The starting design was a 94-residue minibinder that lay with its third and fourth helices against its target, the addiction module toxin RelE from the Patescibacteria group. Every structure and binding effect described here came from computation rather than experiment.

Target sequence: MTYQIQVQKSAKKQLDKIPSIYRSKIGKAIDSLAFDPFQGKKLEGELRGNYSIRVWPYRIIYQIYKKELIVLIIEVGHRQGIY

Starting binder: HRKPLTRRQQRRIRRLLRQLARLMRRQGGSGRIMSLIQQAIDAVNRSSDPNYPFYDVFNNLLYELYHLLFVTGFVSDEVDNYFFDIDDVLEEPQ

Predicted complex (target, then binder):
């Protein structure tokens, strides 16, 4: 069972700002979510309903749509803040 | 400016950095890698000084170290875990 990866426009813009040397590692991590989207940490509080995985020095925030088999990438940001 | 590291945070980050140094020595890491790790340890040792810009210095050292490990082929899941563990200590409530 595999999920379709979709990348929100804002996350695409964030990815474009990331140095190219890290993009391959981030891409592989995102691709792995198609096979196991529940590997990430389930977020709480204001970010409830979201999941994250970490790819030092970045983190990826995403949502899982179980019925649609979709992983939606919401944010790709730096470990100390999303810019 | 953020609060200084607690003594517990200092001890834990130094331990993580020393473990990373032992791993890099075992794997044949360069003298530059070892020098950056020692500089990170020295920054932690100075973190009690309220005039020392610890977070700026330390984060720059971590970025430079990780970049060097990446381009020289030493990054692994184990190395990544050390960097994540250091972040977890830095992010602990004081």
């Amino acid at each position: 069972m595999t999920y379709q990866i979709q990348v929100q426009k804002s996350a695409k813009k964030q990815l474009d700002k990331i140095p190219s040397i890290y993009r391959s590692k981030i891409g592989k991590a995102i691709d792995s979510l198609a096979f196991d989207p529940f590997q990430g940490k389930k977020l709480e509080g204001e970010l409830r309903g979201n999941y994250s995985i970490r790819v030092w020095p970045y983190r990826i925030i995403y949502q899982i749509y179980k019925k649609e088999l979709i992983v939606l990438i919401i944010e790709v940001g730096h470990r100390q803040g999303i810019y | 400016h953020r609060k200084p590291l607690t003594r517990r945070q200092q001890r834990r980050i130094r331990r993580l950095l020393r473990q990373l140094a032992r791993l890099m020595r075992r794997q044949g890491g360069s003298g530059r890698i070892m020098s950056l790790i020692q500089q990170a340890i020295d920054a932690v040792n100075r973190s009690s000084d309220p005039n020392y810009p610890f977070y700026d210095v330390f984060n720059n050292l971590l970025y430079e170290l990780y970049h060097l490990l990446f381009v020289t082929g030493f990054v692994s899941d184990e190395v990544d875990n050390y960097f994540f563990d250091i972040d977890d200590v830095l992010e602990e409530p004081q």

The binder's Leu62, Tyr63, Tyr66, Phe83 and Phe84 gathered around Trp56, a loop residue of the target, and its Asp87 hydrogen-bonded to that tryptophan. Binder Tyr66 and Phe70 reached a target helix bearing Ile21, Tyr22 and Lys25. Binder Asp80, Asp87 and Asp88 formed salt bridges with target Lys25, Arg79 and Arg54, respectively, while binder Asn59 hydrogen-bonded to target Arg79 and Gln80. All replacements were made in the binder, each mutant being built from and compared with the running best, initially this design.

## Mutant 1: Y66M and F70K

In helix 3, Tyr66 lay against target Tyr22 and Trp56 and hydrogen-bonded to Lys25, while Phe70 covered target Ile21. Replacing them with methionine and lysine was predicted to destabilize the complex severely. No reliable binding arrangement emerged. Removing two rings and putting a charge beside a hydrophobic patch could both have contributed.

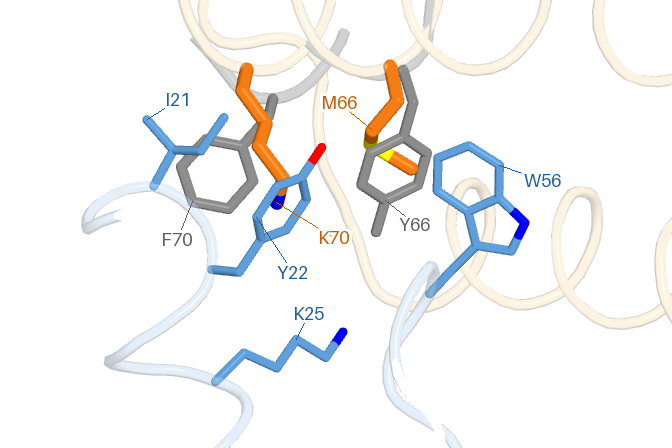
Y66M and F70K near target Ile21, Tyr22, Lys25 and Trp56, with old side chains gray, new ones orange and target residues blue. In every panel, a dashed line is a polar contact in that particular model; only those that persist from model to model count as bonds in the text.

## Mutant 2: H67F and F70L

His67 only grazed target Ile21 and Tyr22, and Phe70, a helical turn away, rested on Ile21. Phenylalanine at 67 with leucine at 70 was expected to help, and this mutant became the running best. Phe67 settled against target Tyr22, while Leu70 reached both Ile21 and Tyr22. Together they probably covered this nonpolar patch more completely, though their shares could not be separated.

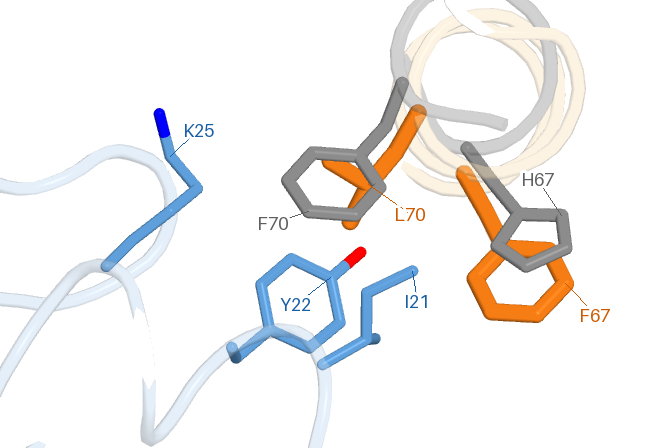
H67F and F70L beside target Ile21, Tyr22 and Lys25.

## Mutant 3: F83L and F84K

These neighboring helix 4 phenylalanines both touched target Trp56, and Phe84 also lay along Arg54. The change to leucine and lysine was predicted to destabilize the complex. Leu83 still met the tryptophan, but Lys84 left it and made backbone hydrogen bonds with target Arg54. A smaller side chain at 83, or a positive charge beside an arginine, may have been the cost.

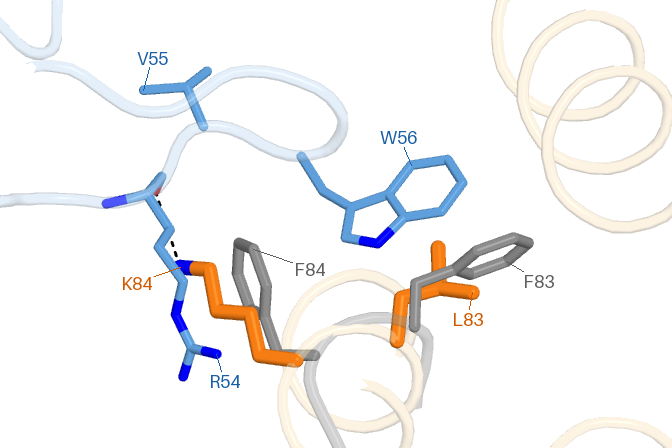
F83L and F84K with target Arg54, Val55 and Trp56.

## Mutant 4: L70S and V71Q

Leu70 covered target Ile21 and Tyr22, and Val71 just brushed Ile21. Making both polar was expected to hurt. Neither serine nor glutamine held a lasting contact with the target, which presumably left the hydrophobic patch partly uncovered.

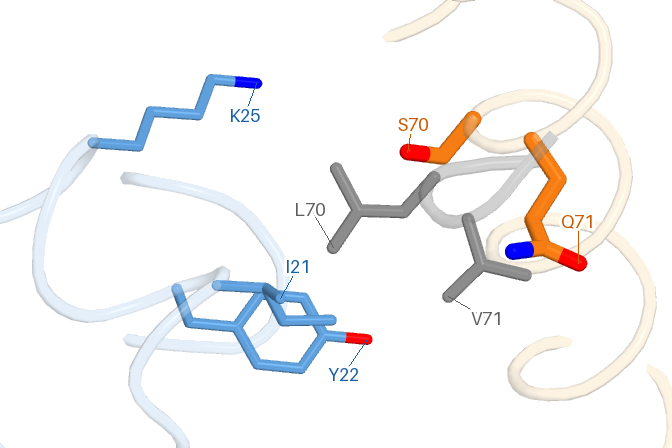
L70S and V71Q near target Ile21, Tyr22 and Lys25.

## Mutant 5: T72S and V89I

Neither Thr72 in helix 3 nor Val89 in helix 4 engaged the target consistently. These conservative replacements left predicted stability essentially unchanged, and the running best stood. Ser72 and Ile89 also stayed clear of the interface, which likely explained the indifference.

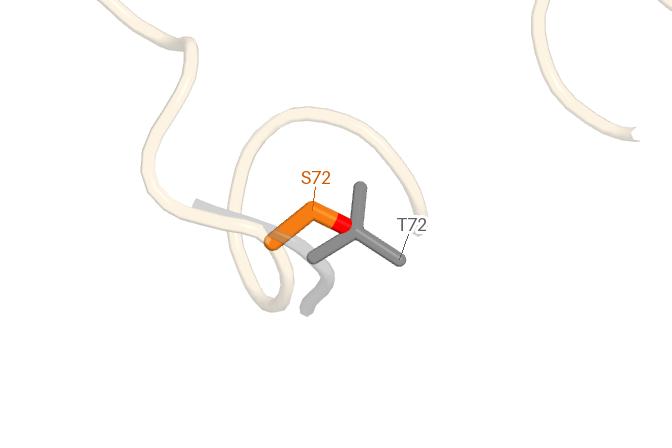
T72S, with no target residue close enough to draw.

## Mutant 6: L62Y and F84Y

Leu62 touched target Trp56, and Phe84 spanned Arg54 and Trp56. Putting tyrosine at both positions was predicted to destabilize the complex. Yet Tyr62 reached target Arg79 as well as Trp56, and Tyr84 kept its packing while adding hydrogen bonds to the target backbone from Arg54 to Trp56. The contacts did not explain the loss, although crowding or the cost of burying hydroxyl groups was possible.

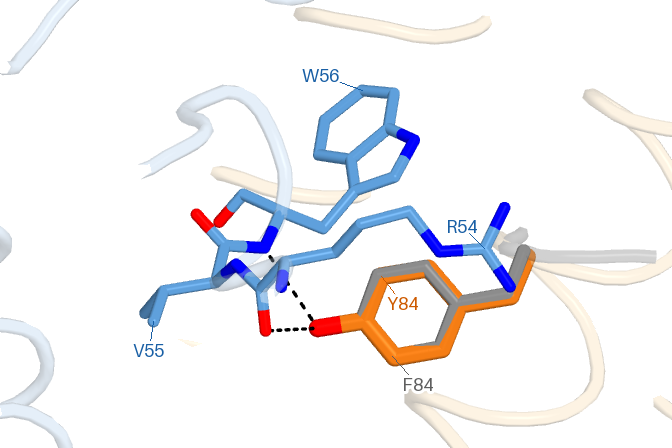
F84Y beside target Arg54, Val55 and Trp56.

## Mutant 7: Y63E and V89I

Tyr63 in helix 3 leaned on target Trp56 and Pro57 and, in the running best, hydrogen-bonded to Gln80; Val89 lay outside the interface. Glutamate and isoleucine here were predicted to stabilize the complex, making this the new running best.

Glu63 kept contact with target Trp56, lay against and hydrogen-bonded to His78, and formed a salt bridge with Arg79. Binder Asp87 also moved against Trp56. Since Ile89 made no lasting contact and had appeared neutral in mutant 5, the glutamate was the likely cause. Its methylenes could lie beside the tryptophan while its carboxylate met polar, positively charged surroundings.

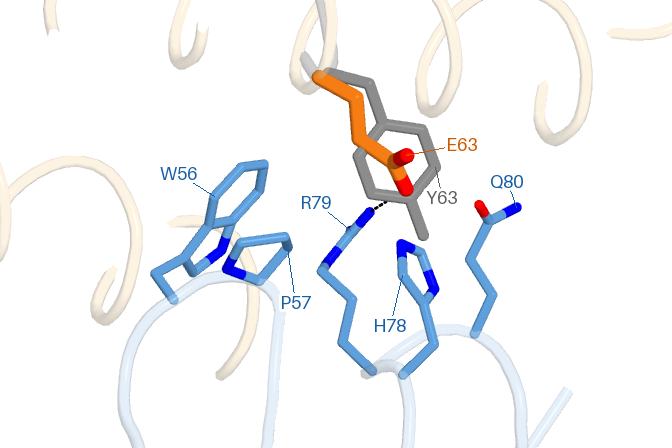
Y63E among target Trp56, Pro57, His78, Arg79 and Gln80.

## Mutant 8: Y66L and D87N

Tyr66 bridged target Tyr22 and Trp56, while Asp87 hydrogen-bonded to Trp56 and paired with Arg79. Leucine and asparagine in their places were expected to hurt badly. The binder could no longer be placed with any certainty. An aromatic bridge and a negative charge had been removed together, so either or both might have been responsible.

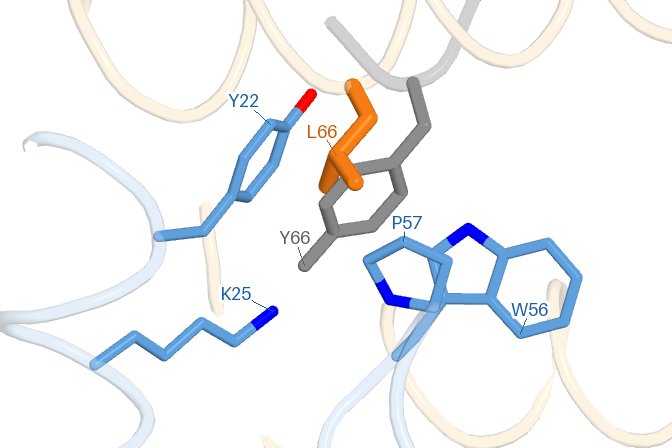
Y66L near target Tyr22, Lys25, Trp56 and Pro57.

## Mutant 9: G29A and F84N

Gly29 sat in a binder loop outside the interface, whereas Phe84 contacted target Arg54 and Trp56. The expected effect of alanine and asparagine was negligible, and they were not carried forward. Asn84 touched only Arg54, and a salt bridge appeared between binder Glu91 and target Arg59. The ring at 84 thus seemed dispensable, perhaps because the new ion pair compensated.

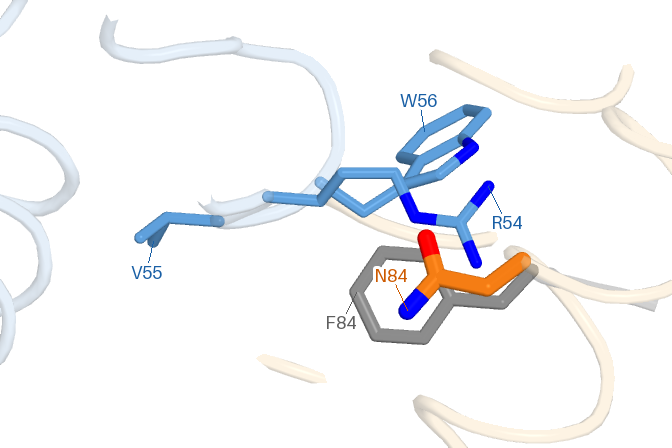
F84N with target Arg54, Val55 and Trp56.

## Mutant 10: L62G and E91M

Leu62 helped enclose target Trp56; Glu91, in helix 4, had no regular partner in the running best. Exchanging them for glycine and methionine was predicted to destabilize the complex. Gly62 hardly reached the tryptophan, and Met91 found no partner. Binder Glu63 also lost its salt bridge, Asp87 its packing against target Trp56, and Asn59 its contact with target Gln80. Glycine probably left a gap and made the helix less rigid.

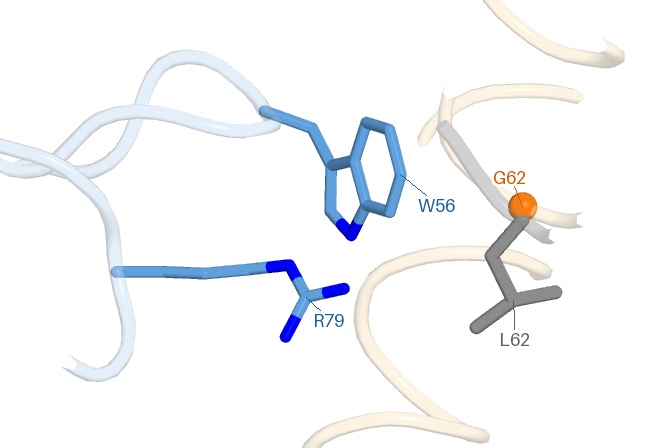
L62G near target Trp56 and Arg79.

## Mutant 11: Y66D and F83I

Both Tyr66 and Phe83 pressed on target Trp56, with Tyr66 also meeting Tyr22. With aspartate and isoleucine substituted, the complex was predicted to be greatly destabilized. The modelling gave no trustworthy placement, as in the earlier mutants lacking Tyr66. That pattern suggested the tyrosine was an anchor, although it had never been replaced alone.

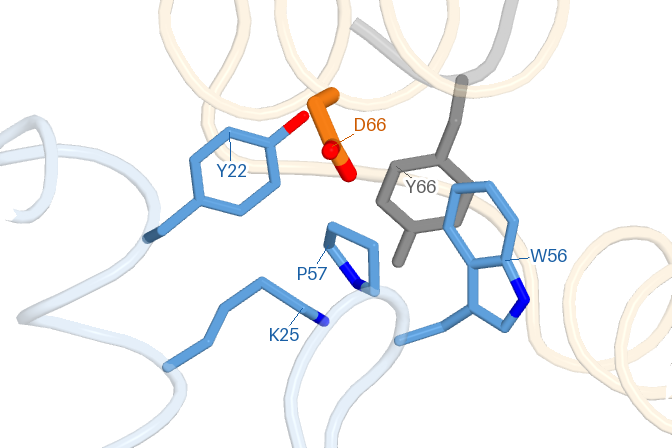
Y66D laid onto the earlier design's pose, with target Tyr22, Lys25, Trp56 and Pro57.

## Mutant 12: H1Q and P53D

His1, at the binder's N terminus, and Pro53, in a loop, had no persistent partners on RelE. Glutamine and aspartate were expected neither to help nor to hurt appreciably, so the running best was kept. The new residues likewise stayed off the target, presumably too remote to matter.

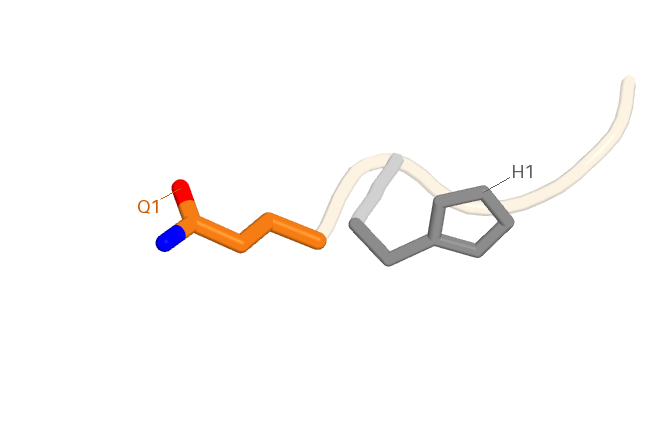
H1Q, with no target residue near enough to show.

## Mutant 13: F83Y and F84D

Phe83 lay against target Trp56, and Phe84 against both Arg54 and Trp56. Introducing tyrosine and aspartate was predicted to destabilize the complex markedly. Tyr83 kept its contact, while Asp84 gave up the tryptophan and formed a salt bridge with target Arg54. Binder Asp87 and Glu91 gained salt bridges to target Arg59, but target Arg79 lost its ion pair with binder Glu63 and its packing with Asp87. The added charge pairs apparently did not make up for the disturbance around Trp56 and Arg79.

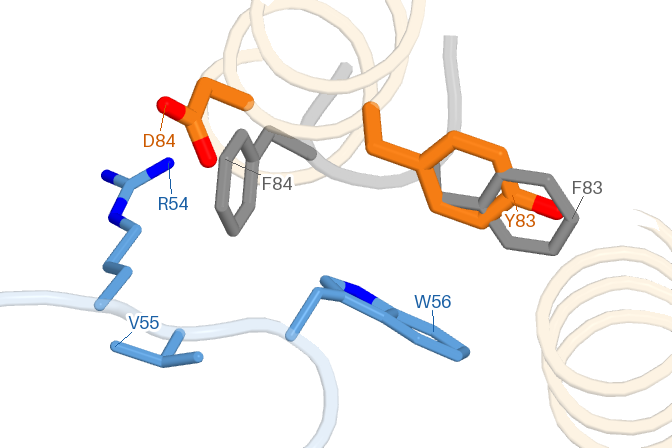
F83Y and F84D beside target Arg54, Val55 and Trp56.

## Mutant 14: F67I and D88L

Phe67 rested on target Tyr22, and Asp88 in helix 4 paired with target Arg54. Isoleucine and leucine at these sites were expected to hurt. Ile67 only skimmed target Ile21 and Tyr22, Leu88 disengaged, and binder Glu63 lost its salt bridge. Binder Glu91 took over target Arg54 and Tyr66 hydrogen-bonded to target Lys25, seemingly without making up the difference. Isoleucine probably lacked the ring's reach.

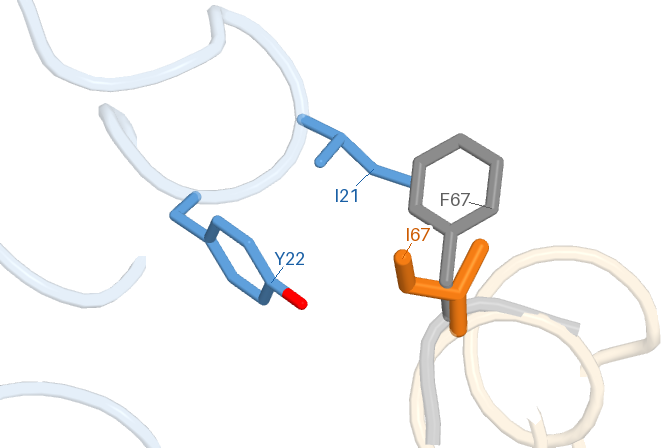
F67I near target Ile21 and Tyr22.

## Mutant 15: L70A and D88N

In the running best, Leu70 touched target Ile21, Tyr22 and Lys25, and Asp88 held its salt bridge to Arg54. The prediction for alanine and asparagine was a destabilized complex. Ala70 scarcely reached the target helix, and Asn88 kept only a hydrogen bond to the arginine. Lost hydrophobic cover and lost charge probably outweighed new contacts from binder Tyr66 to target Pro57 and binder Phe67 to target Ile21.

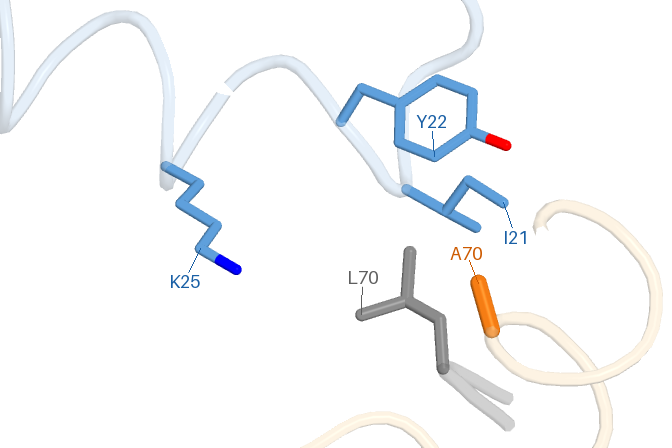
L70A beside target Ile21, Tyr22 and Lys25.

## Mutant 16: E63Y and F67H

Glu63 engaged target Trp56, His78 and Arg79, while Phe67 met Tyr22. Restoring the starting residues at both positions was expected to hurt. Tyr63 touched only target Pro57, and His67 offered Tyr22 a hydrogen bond in place of packing. This agreed with mutants 2 and 7, suggesting a preference for an acid at 63 and a nonpolar ring at 67.

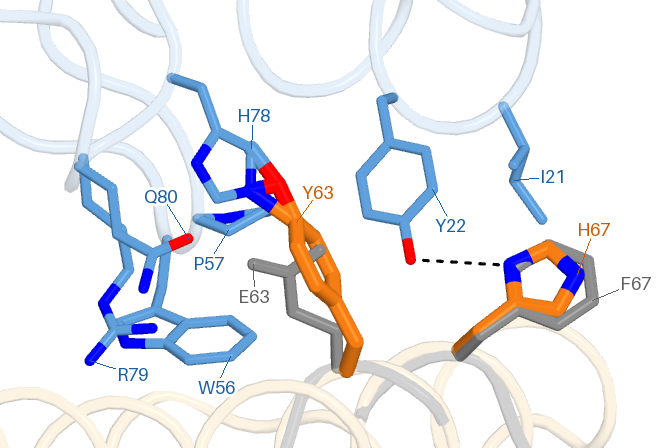
E63Y and F67H with target Ile21, Tyr22, Trp56, Pro57, His78, Arg79 and Gln80.

## Mutant 17: E63D and F83M

Glu63 and Phe83 both bordered target Trp56, the glutamate also bonding to His78 and Arg79. Aspartate and methionine were predicted to destabilize the complex. Asp63 kept the polar bonds but no longer nestled against Trp56 or His78, while Met83 still touched the tryptophan. New hydrogen bonds joined binder Asn59 to target Arg79 through the backbone, and binder Tyr66 to target Lys25. Glutamate's extra methylene may have mattered, as may the ring at 83.

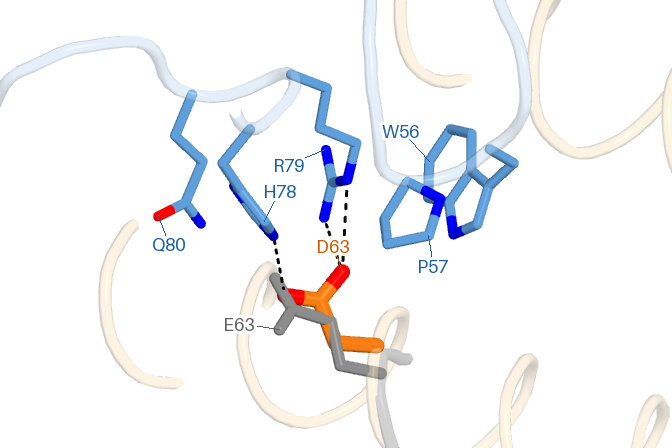
E63D among target Trp56, Pro57, His78, Arg79 and Gln80.

## Mutant 18: F83Y and F84E

Phe83 and Phe84, which flanked target Trp56 with Phe84 extending to Arg54, became tyrosine and glutamate. This combination was expected to hurt a great deal. Tyr83 stayed on Trp56, but Glu84 touched only Arg54. Binder Glu91 paired with target Arg59, while Glu63 lost its salt bridge and Asp87 its packing against the tryptophan. Since asparagine had been tolerated at 84, losing that ring seemed an insufficient explanation. The hydroxyl at 83 or another acid on an already acidic helix, both shared with mutant 13, were likelier causes.

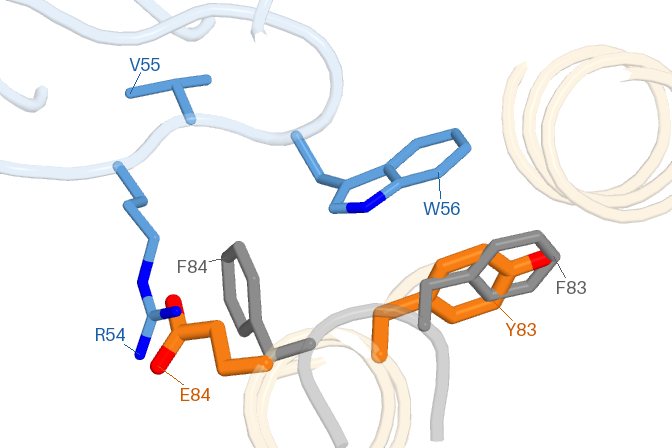
F83Y and F84E near target Arg54, Val55 and Trp56.

## Mutant 19: N59S and D80E

Binder Asn59 hydrogen-bonded to target Arg79 and lay against Gln80, while binder Asp80 by now only brushed target Lys25. Serine and glutamate were predicted to destabilize the complex. Ser59 kept the hydrogen bond but lost Gln80, and the longer Glu80 formed a salt bridge with Lys25. An ion pair at the rim, probably exposed to water, may have been worth less than the asparagine's fit.

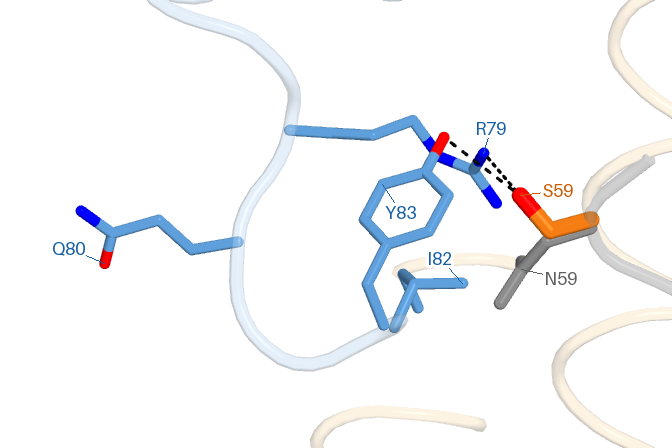
N59S near target Arg79, Gln80, Ile82 and Tyr83.

## The final design and what RelE wants

The best design overall was mutant 7, carrying Y63E, H67F, F70L and V89I. Its complex was predicted to be far more stable than the starting one, with a confidently modelled interface.

Final binder: HRKPLTRRQQRRIRRLLRQLARLMRRQGGSGRIMSLIQQAIDAVNRSSDPNYPFYDVFNNLLEELYFLLLVTGFVSDEVDNYFFDIDDILEEPQ

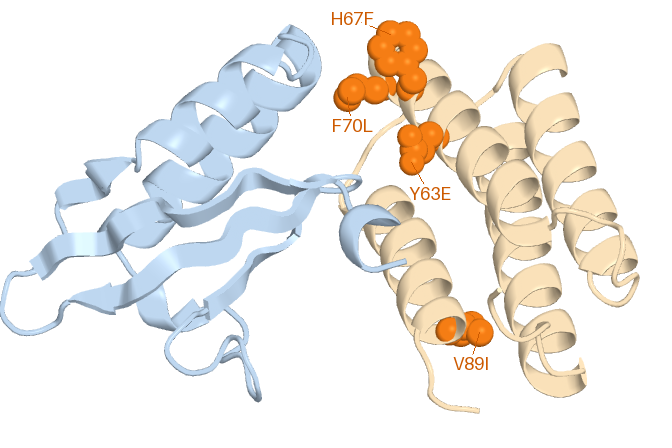
The whole final complex, with the target pale blue, the binder pale orange and side chains that differ from the start as orange spheres.

The predictions favored a binder that enclosed target Trp56 with Leu62, Tyr66 and Phe83, and covered target Ile21 and Tyr22 with a nonpolar ring at 67 and leucine at 70. Around that core they favored well-placed acids: Glu63, long enough to lie against the tryptophan while reaching target His78 and Arg79, Asp87 for target Trp56 and Arg79, and Asp88 for target Arg54. Binder Asn59 completed the edge at target Arg79 and Gln80. Position 84 accepted phenylalanine or asparagine, and the changes tried outside the interface at 1, 29, 53, 72 and 89 appeared to matter little.

Because replacements came in pairs, the warnings for single positions remained inferences. The predictions argued most strongly against removing Tyr66 or combining tyrosine at 83 with an acid at 84. They also disfavored other replacements of Phe83, glycine at 62, small or polar residues at 70, and loss of the charge at 87 or 88. Extra hydrogen bonds and salt bridges were best not bought at the expense of the fit around target Trp56, Tyr22 and Arg79.